Learning what a sigma-70 surface favors in a small binding protein

The target is RNA polymerase subunit sigma-70 from Bacteroidota; the sequence shown may be a single domain of it.

Target sequence: MLLTEPEIIKKAAAGDRSAFRMLVETHQRFVYTVAFRVLNNTNDAEDATQETFIRLWKNLPRYKAEIKLSTWLYRIVTNICLDLLKSAHYKRNRMTLDIVKQTNEIHARSADGIMQLHDLTKAVEEAAAQLPHVQKIIFVLRDLQGLSPEEVSSVLETSEKKIKSNLYHARIAIGKYLKQHYQVQNLTEL

Starting binder, the first parent sequence: SLEERTRKFKEAIIAYAREQGDEELARKLEGIEPLRIHYITIIEVDPMDDPEETAEALKEYFSQ

Here is the predicted structure of the unmutated complex.
């Protein structure tokens, strides 16, 4: 029988590098996915992922089992991403390349005129890239990662009321963007 | 995960529609991917995590 995650965490917190590698292997995909959806840049998302696990390694001895490890990882990666987004020159330089490539890939339609699900997801991600930073992070966690309002509140340490308000505005902005850029009154119709 | 949550949400909406006797809505939803239903919900109709409110809103949405 393999070790449980609490046992792996305990070993890693004590300095066991093999145990820590297991945590990275288990969690790296979702950390990268969050980073990419917030930063919209492959290289920046890879760097944020690496930095997330560096910070996890340094802080793991202080880990409290009352909080899920995934919640800790969400906190670390979202803080790193927010700091990067606040660097306007850094963000502008990186976003321009990836958004242009993403847009060119999305304009294709299926033979029946219905957007493929993959392309719809990419369009939503493109729309989210235009959101103010806090709205984007809340939208990504809530609507792209599937966290509950309570989970997002725990990750961002803000009220559920504030999350609901930001999410409402984010969803309106995304719908408006999609209608303007994808020529579909019924983008979500099937 | 989002995939699991959207699948469960779709199932809940369909179950509610069938409880209300709305087989037309249930049949329509069965043919739509869970993630696509999720996007319709968040962009067009705005109920938050409530299958009953979502089913009612989708009934109205698809009636147009």
């Amino acid at each position: 029988m393999l070790l449980t995650e609490p046992e792996i965490i305990k070993k890693a917190a004590a300095g066991d590098r093999s145990a820590f590698r297991m945590l990275v292997e288990t969690h790296q995909r979702f950390v990268y996915t969050v980073a990419f959806r917030v930063l919209n840049n492959t290289n920046d998302a890879e760097d944020a992922t690496q930095e997330t696990f560096i910070r996890l390694w340094k802080n793991l001895p202080r880990y409290k089992a009352e909080i899920k490890l995934s919640t800790w990882l969400y906190r670390i990666v979202t803080n790193i991403c927010l700091d990067l987004l606040k660097s306007a020159h850094y963000k502008r330089n990186r976003m321009t390349l990836d958004i242009v490539k993403q847009t060119n890939e999305i304009h294709a339609r299926s033979a029946d005129g219905i957007m493929q699900l993959h392309d719809l997801t990419k369009a939503v991600e493109e729309a989210a890239a235009q959101l103010p930073h806090v709205q984007k992070i809340i939208f990504v966690l809530r609507d792209l990662q599937g966290l509950s309002p309570e989970e997002v509140s725990s990750v961002l340490e803000t009220s559920e009321k504030k999350i609901k308000s930001n999410l409402y505005h984010a969803r309106i902005a995304i719908g408006k963007y999609l209608k303007q850029h994808y020529q579909v009154q019924n983008l979500t119709e099937l | 995960s989002l995939e699991e949550r959207t699948r469960k949400f779709k199932e809940a909406i369909i179950a509610y529609a069938r409880e209300q006797g709305d087989e037309e809505l249930a049949r329509k939803l069965e043919g739509i991917e869970p993630l696509r239903i999720h996007y319709i919900t968040i962009i067009e109709v705005d109920p938050m995590d409530d299958p009953e409110e979502t089913a009612e809103a989708l009934k109205e949405y698809f009636s147009q």

All structures here are modelled, and each effect is an interface score from a structure prediction model, with no experiment behind it.

1. The first candidate carries tyrosine in place of Ile42, in the binder's third helix. Predicted affinity falls, and the parent sequence stays as it is. Ile42 rests against target Phe139, Asp143 and Arg171. Tyr42 keeps Phe139 and Arg171 and reaches Ile174, but leaves Asp143. The larger, more polar ring probably suits this mostly greasy spot less well than compact isoleucine.

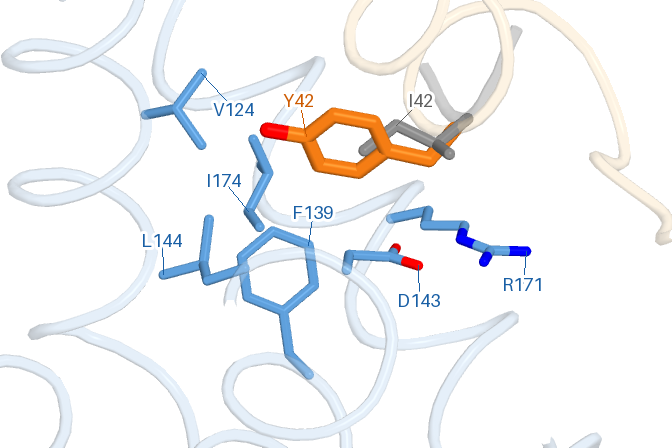
Tyrosine in place of Ile42 (old side chain gray, new one orange), near target residues Phe139, Arg171 and Ile174 (blue). Each close-up shows one of several predicted models, with close polar atoms joined by dashes; the text counts only contacts that most of the models share.

2. The next substitution is aspartate in place of Glu33, in the loop before helix 3. It is computed to be neutral, so the parent sequence is kept. Both side chains touch target Leu117. Nearby, the binder's Arg36 gains a hydrogen bond to the backbone of Leu190, while Ile32 loses its contact with that same residue. Aspartate is shorter but equally negative, which may be why little changes.

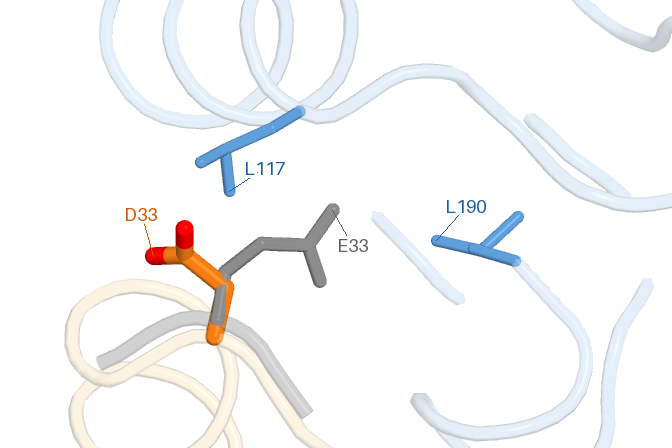
Aspartate in place of Glu33, with target residues Leu117 and Leu190.

3. Two substitutions arrive together: glutamine in place of Arg5, in helix 1, and proline in place of Met48, in the loop after helix 3. The pair comes out ahead in the prediction, and both are carried forward. Gln5 keeps its side chain's hydrogen bond to the backbone of target Gly146 but gives up Leu147 and the salt bridge with Glu151. Met48 only grazes Arg171, and Pro48 has no lasting contact. Elsewhere, the binder's Glu44 gains Asn186 and a hydrogen bond to the backbone of Leu187, and Asp46 meets Tyr168; Leu2, Ile32 and Arg36 each lose a contact. The gain cannot be assigned to either substitution, and the local contacts do not explain it.

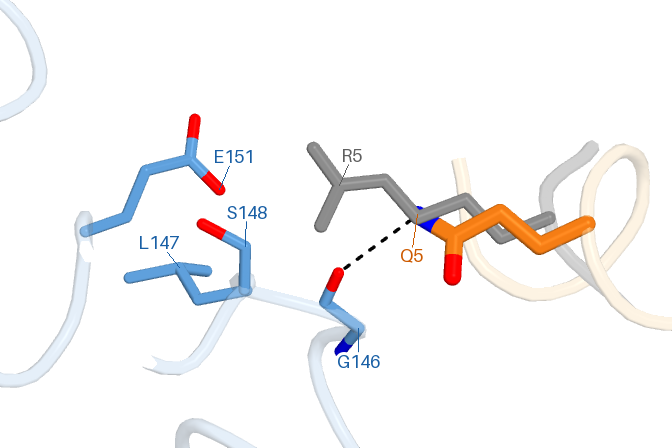
Glutamine in place of Arg5, beside target residues Gly146, Leu147 and Glu151.

4. This candidate has aspartate in place of Gln5, the helix 1 position just altered. It is expected to reduce affinity, so Gln5 remains. Glutamine touches target Gly146 and hydrogen-bonds to its backbone; aspartate merely grazes that residue, and the bond is gone. The likely reason is size: aspartate is shorter and may not reach.

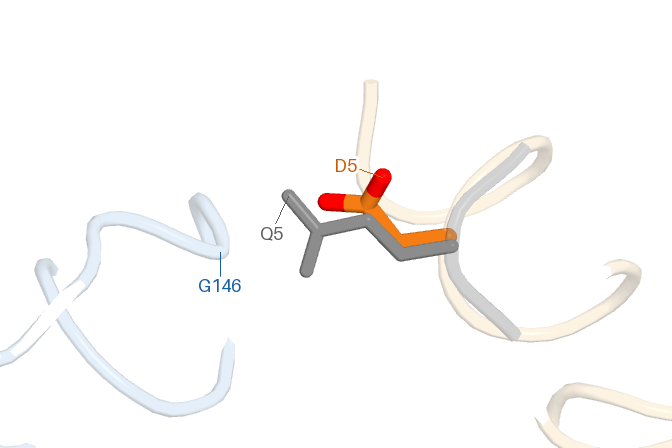
Aspartate in place of Gln5, next to target Gly146.

5. Here tyrosine stands in place of Glu33, in the loop before helix 3. Predicted affinity falls sharply, and the parent sequence is unchanged. Glu33 touches target Leu117, and so does Tyr33. With the same neighbor before and after, the contacts give no reason for so large a loss.

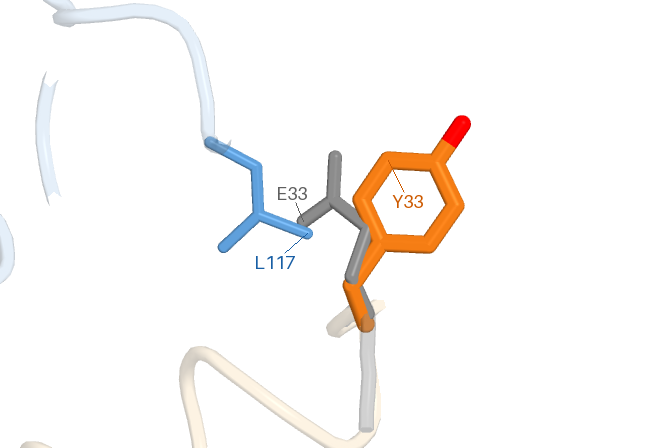
Tyrosine in place of Glu33, facing target Leu117.

6. Another pair follows: valine in place of Leu35, in helix 3, and methionine in place of Tyr61, in helix 4. Together they are computed to be strongly unfavorable, and neither is kept. In the parent sequence Leu35 rests on target Leu117, and Tyr61 on Thr188. The model cannot place this candidate reliably, so its new contacts are unknown. Both changes remove bulk, which may weaken the fit, but nothing here separates one from the other.

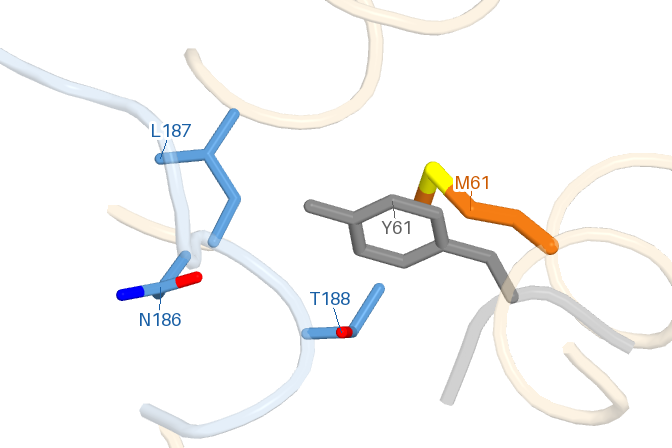
Methionine in place of Tyr61, around target residues Asn186, Leu187 and Thr188.

7. Histidine in place of Tyr39, in the middle of helix 3, is the next substitution. The candidate falls far behind in the prediction, and Tyr39 stays. Tyr39 lies against target Leu120, Thr121 and Val124 and hydrogen-bonds to Thr121. The histidine version has no trustworthy modelled position, so what replaces those contacts cannot be said. Histidine's smaller, more polar ring may serve the greasy part of this patch less well.

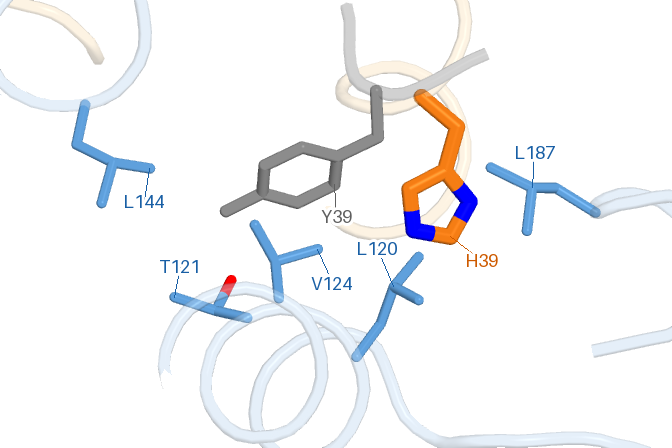
Histidine in place of Tyr39, laid onto the earlier design's pose, near target residues Leu120, Thr121 and Val124.

8. This candidate places glycine in place of Val45, in the loop that follows helix 3. Predicted affinity rises, and Gly45 joins the parent sequence. Val45 has no lasting contact; Gly45 comes lightly against target Tyr168, Arg171 and Ile172. The whole modelled pose shifts. The binder's Arg36 now meets Leu117 and Leu190 but leaves Leu120, and Ile42 reaches Ile174, while Gln5 loses its hydrogen bond to Gly146 and Glu44 leaves Asn186. Glycine's small size may let the loop sit closer, though the wider shift makes this tentative.

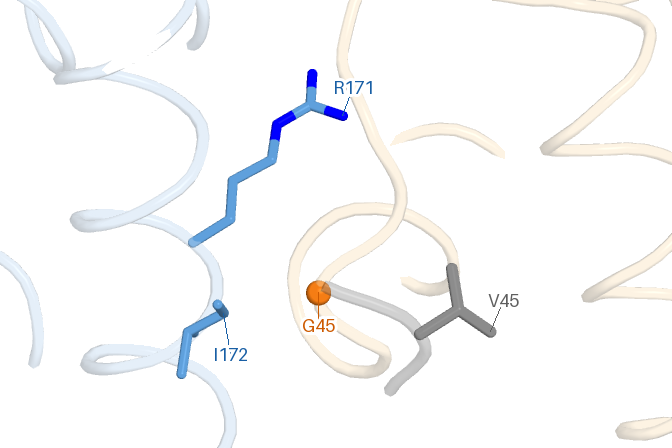
Glycine in place of Val45, with the old binder laid onto the new pose, by target residues Arg171 and Ile172.

9. Next to that glycine, methionine is tried in place of Asp46. The substitution is computed to be favorable, and Met46 is carried forward. Before and after, the residue's own backbone hydrogen-bonds to target Arg171, and its side chain adds no listed contact. A negative charge is replaced by a longer, greasy chain, but the contacts do not show why that helps.

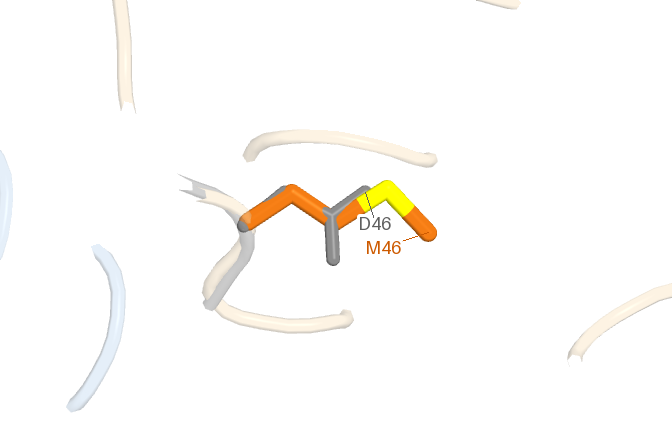
Methionine in place of Asp46, with no target residue close enough to be drawn.

10. One position further along the loop, serine takes the place of Pro47. This candidate comes out behind in the prediction, so Pro47 is retained. Pro47 lies against target Tyr168, whereas Ser47 makes no lasting contact. Met46 also loses its backbone hydrogen bond to Arg171, and the binder's Arg36 leaves Leu117 and Leu190, even as Glu33, Leu35 and Tyr39 all gain Leu117. Serine is smaller and more polar than proline, a plausible reason for losing the aromatic neighbor.

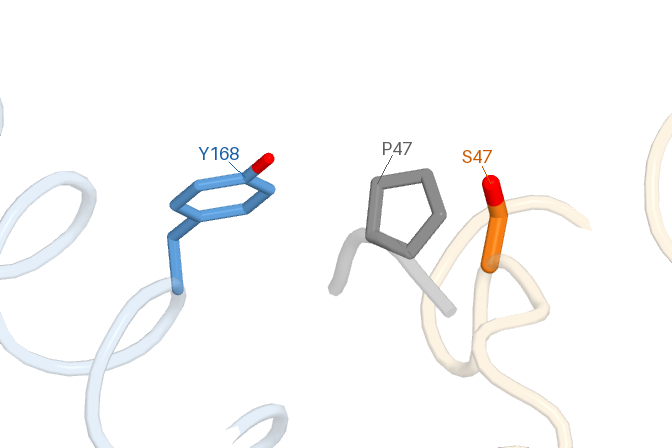
Serine in place of Pro47, near target Tyr168.

11. In helix 3, lysine is placed in place of Arg36. Predicted affinity holds level, and the parent sequence does not change. Arg36 hydrogen-bonds to the backbone of target Met115 and touches Leu117 and Leu190. Lys36 instead bonds to the backbones of Thr188 and Leu190 and rests on those two residues. Both side chains are long and positive, which may let one set of partners stand in for the other.

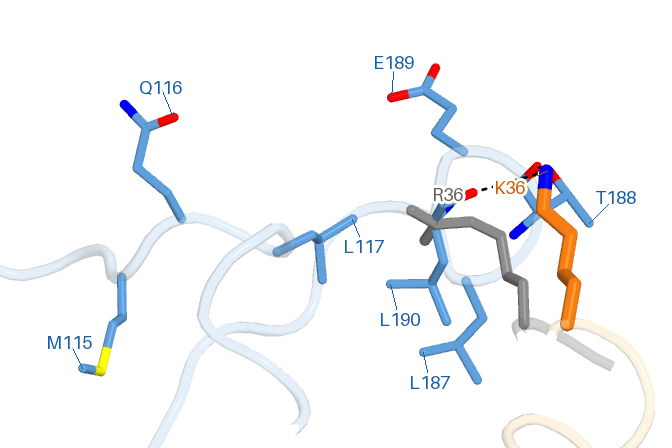
Lysine in place of Arg36, among target residues Met115, Leu117, Thr188 and Leu190.

12. Tyr39 is revisited, now with aspartate in its place. The candidate is predicted to bind about as well as the parent sequence, which is kept. Asp39 still touches target Leu120 and gains Leu187, but gives up Thr121, with its hydrogen bond, and Val124. The binder's Leu2, Arg36 and Ile42 each lose a contact too. A small, charged residue would not be expected to replace a large aromatic one here, and the contacts do not explain the level result.

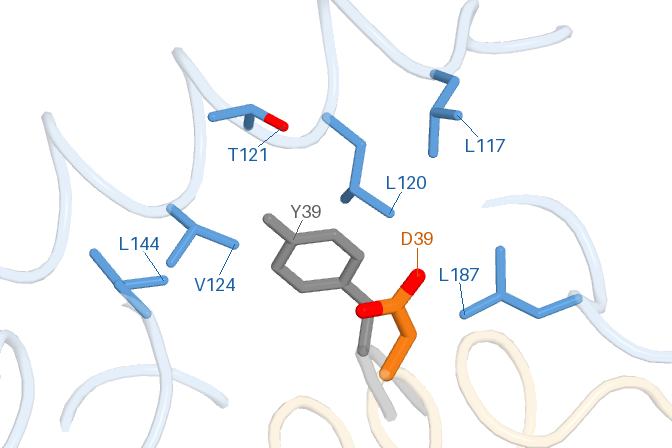
Aspartate in place of Tyr39, near target residues Leu120, Thr121, Val124 and Leu187.

13. Tryptophan in place of Glu44, at the end of helix 3, is the following substitution. It is computed to make little difference, so Glu44 stays. Glu44 forms a salt bridge with target Lys179; Trp44 rests on Lys179, Val184 and Thr188 instead. The broad aromatic surface may roughly make up for the lost charge pairing.

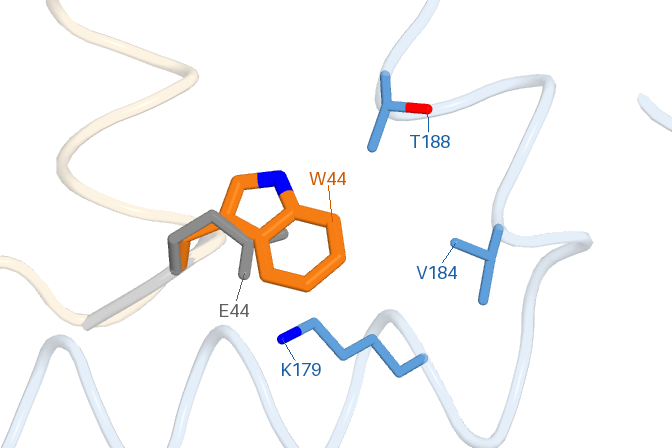
Tryptophan in place of Glu44, against target residues Lys179, Val184 and Thr188.

14. Tyrosine in place of Ile42 returns, this time on the updated parent sequence. It is expected to reduce affinity greatly, and Ile42 remains. Tyr42 keeps target Phe139 and Arg171, adds Val124 and Ile174, and hydrogen-bonds to Asp143. Meanwhile the binder's Leu2 leaves Gly146, His38 loses its bond to the backbone of Asp143, and Glu44 loses its salt bridge with Lys179. The bulkier side chain may gain its own contacts at its neighbors' expense.

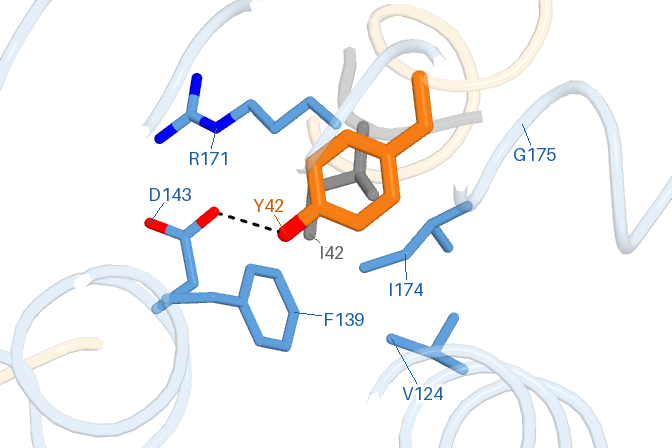
Tyrosine in place of Ile42 on the updated parent sequence, by target residues Val124, Phe139, Asp143 and Ile174.

15. This candidate has serine in place of Glu33, in the loop before helix 3. The prediction puts it level with the parent sequence, which stands. Glu33 now only brushes target Leu117, and Ser33 has no lasting contact. With so little touching at the start, there is probably little to lose.

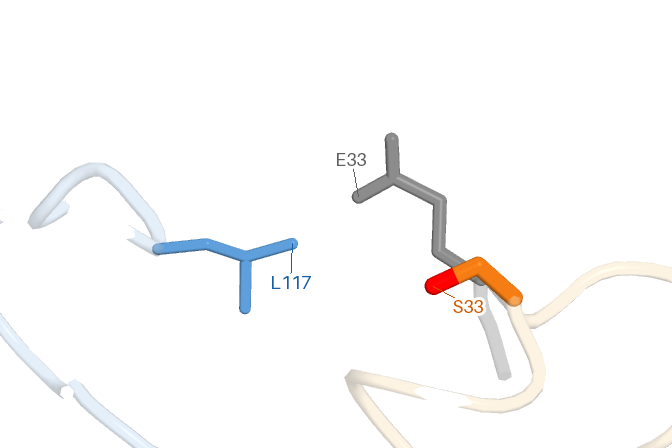
Serine in place of Glu33, near target Leu117.

16. At the same loop position, phenylalanine is tried in place of Glu33. Predicted affinity is essentially unchanged, and Glu33 is retained. The light touch on target Leu117 disappears, and the aromatic ring finds no lasting partner, which fits a side chain that adds little.

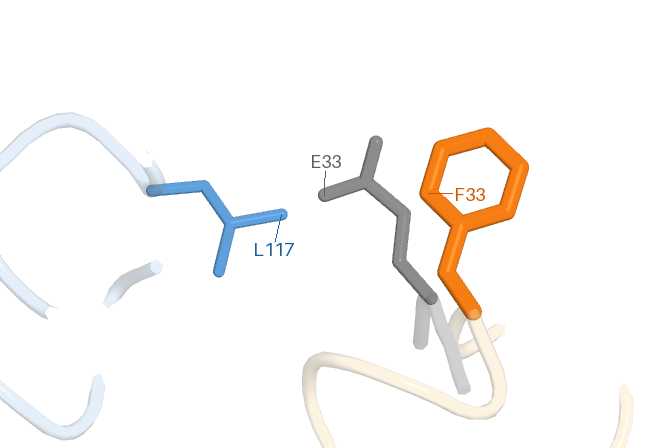
Phenylalanine in place of Glu33, near target Leu117.

The overall best is the parent sequence as it now stands, with Gln5, Gly45, Met46 and Pro48. It is predicted to be far better than the starting binder, and its modelled interface is confident.

Best binder: SLEEQTRKFKEAIIAYAREQGDEELARKLEGIEPLRIHYITIIEGMPPDDPEETAEALKEYFSQ

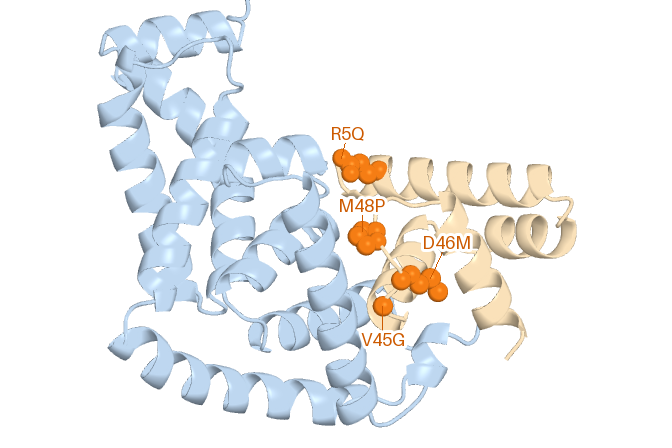
The whole complex, target pale blue and binder pale orange, with the side chains that differ from the start as orange spheres.

What does this target want from a binder? The predictions favor a third helix that carries much of the interface. At position 42 they favor compact, greasy isoleucine against Phe139, Asp143 and Arg171; tyrosine is unfavorable both times, even when it gains contacts. Position 36 accepts either long, positive side chain, reaching backbone at the target's chain ends. Tyrosine at 39 is a sensible default beside Leu120, Thr121 and Val124, but the evidence is mixed: histidine is costly, while aspartate, on a later parent sequence, is neutral. Position 44 tolerates either a charge partner for Lys179 or a broad aromatic ring.

The loop after helix 3 favors small glycine at 45, methionine over aspartate at 46, and proline over serine at 47, against Tyr168. Pro48 ends up touching Lys164, Leu167 and Tyr168, but it arrived with Gln5, so its own share is unknown. At position 5, glutamine is favored over the shorter aspartate; whether it beats arginine by itself is untested.

Position 33 offers little to gain: aspartate, serine and phenylalanine are all neutral, and tyrosine is best avoided, for reasons the contacts do not show. Trimming Leu35 and Tyr61 together is also best avoided, though which one matters more remains open.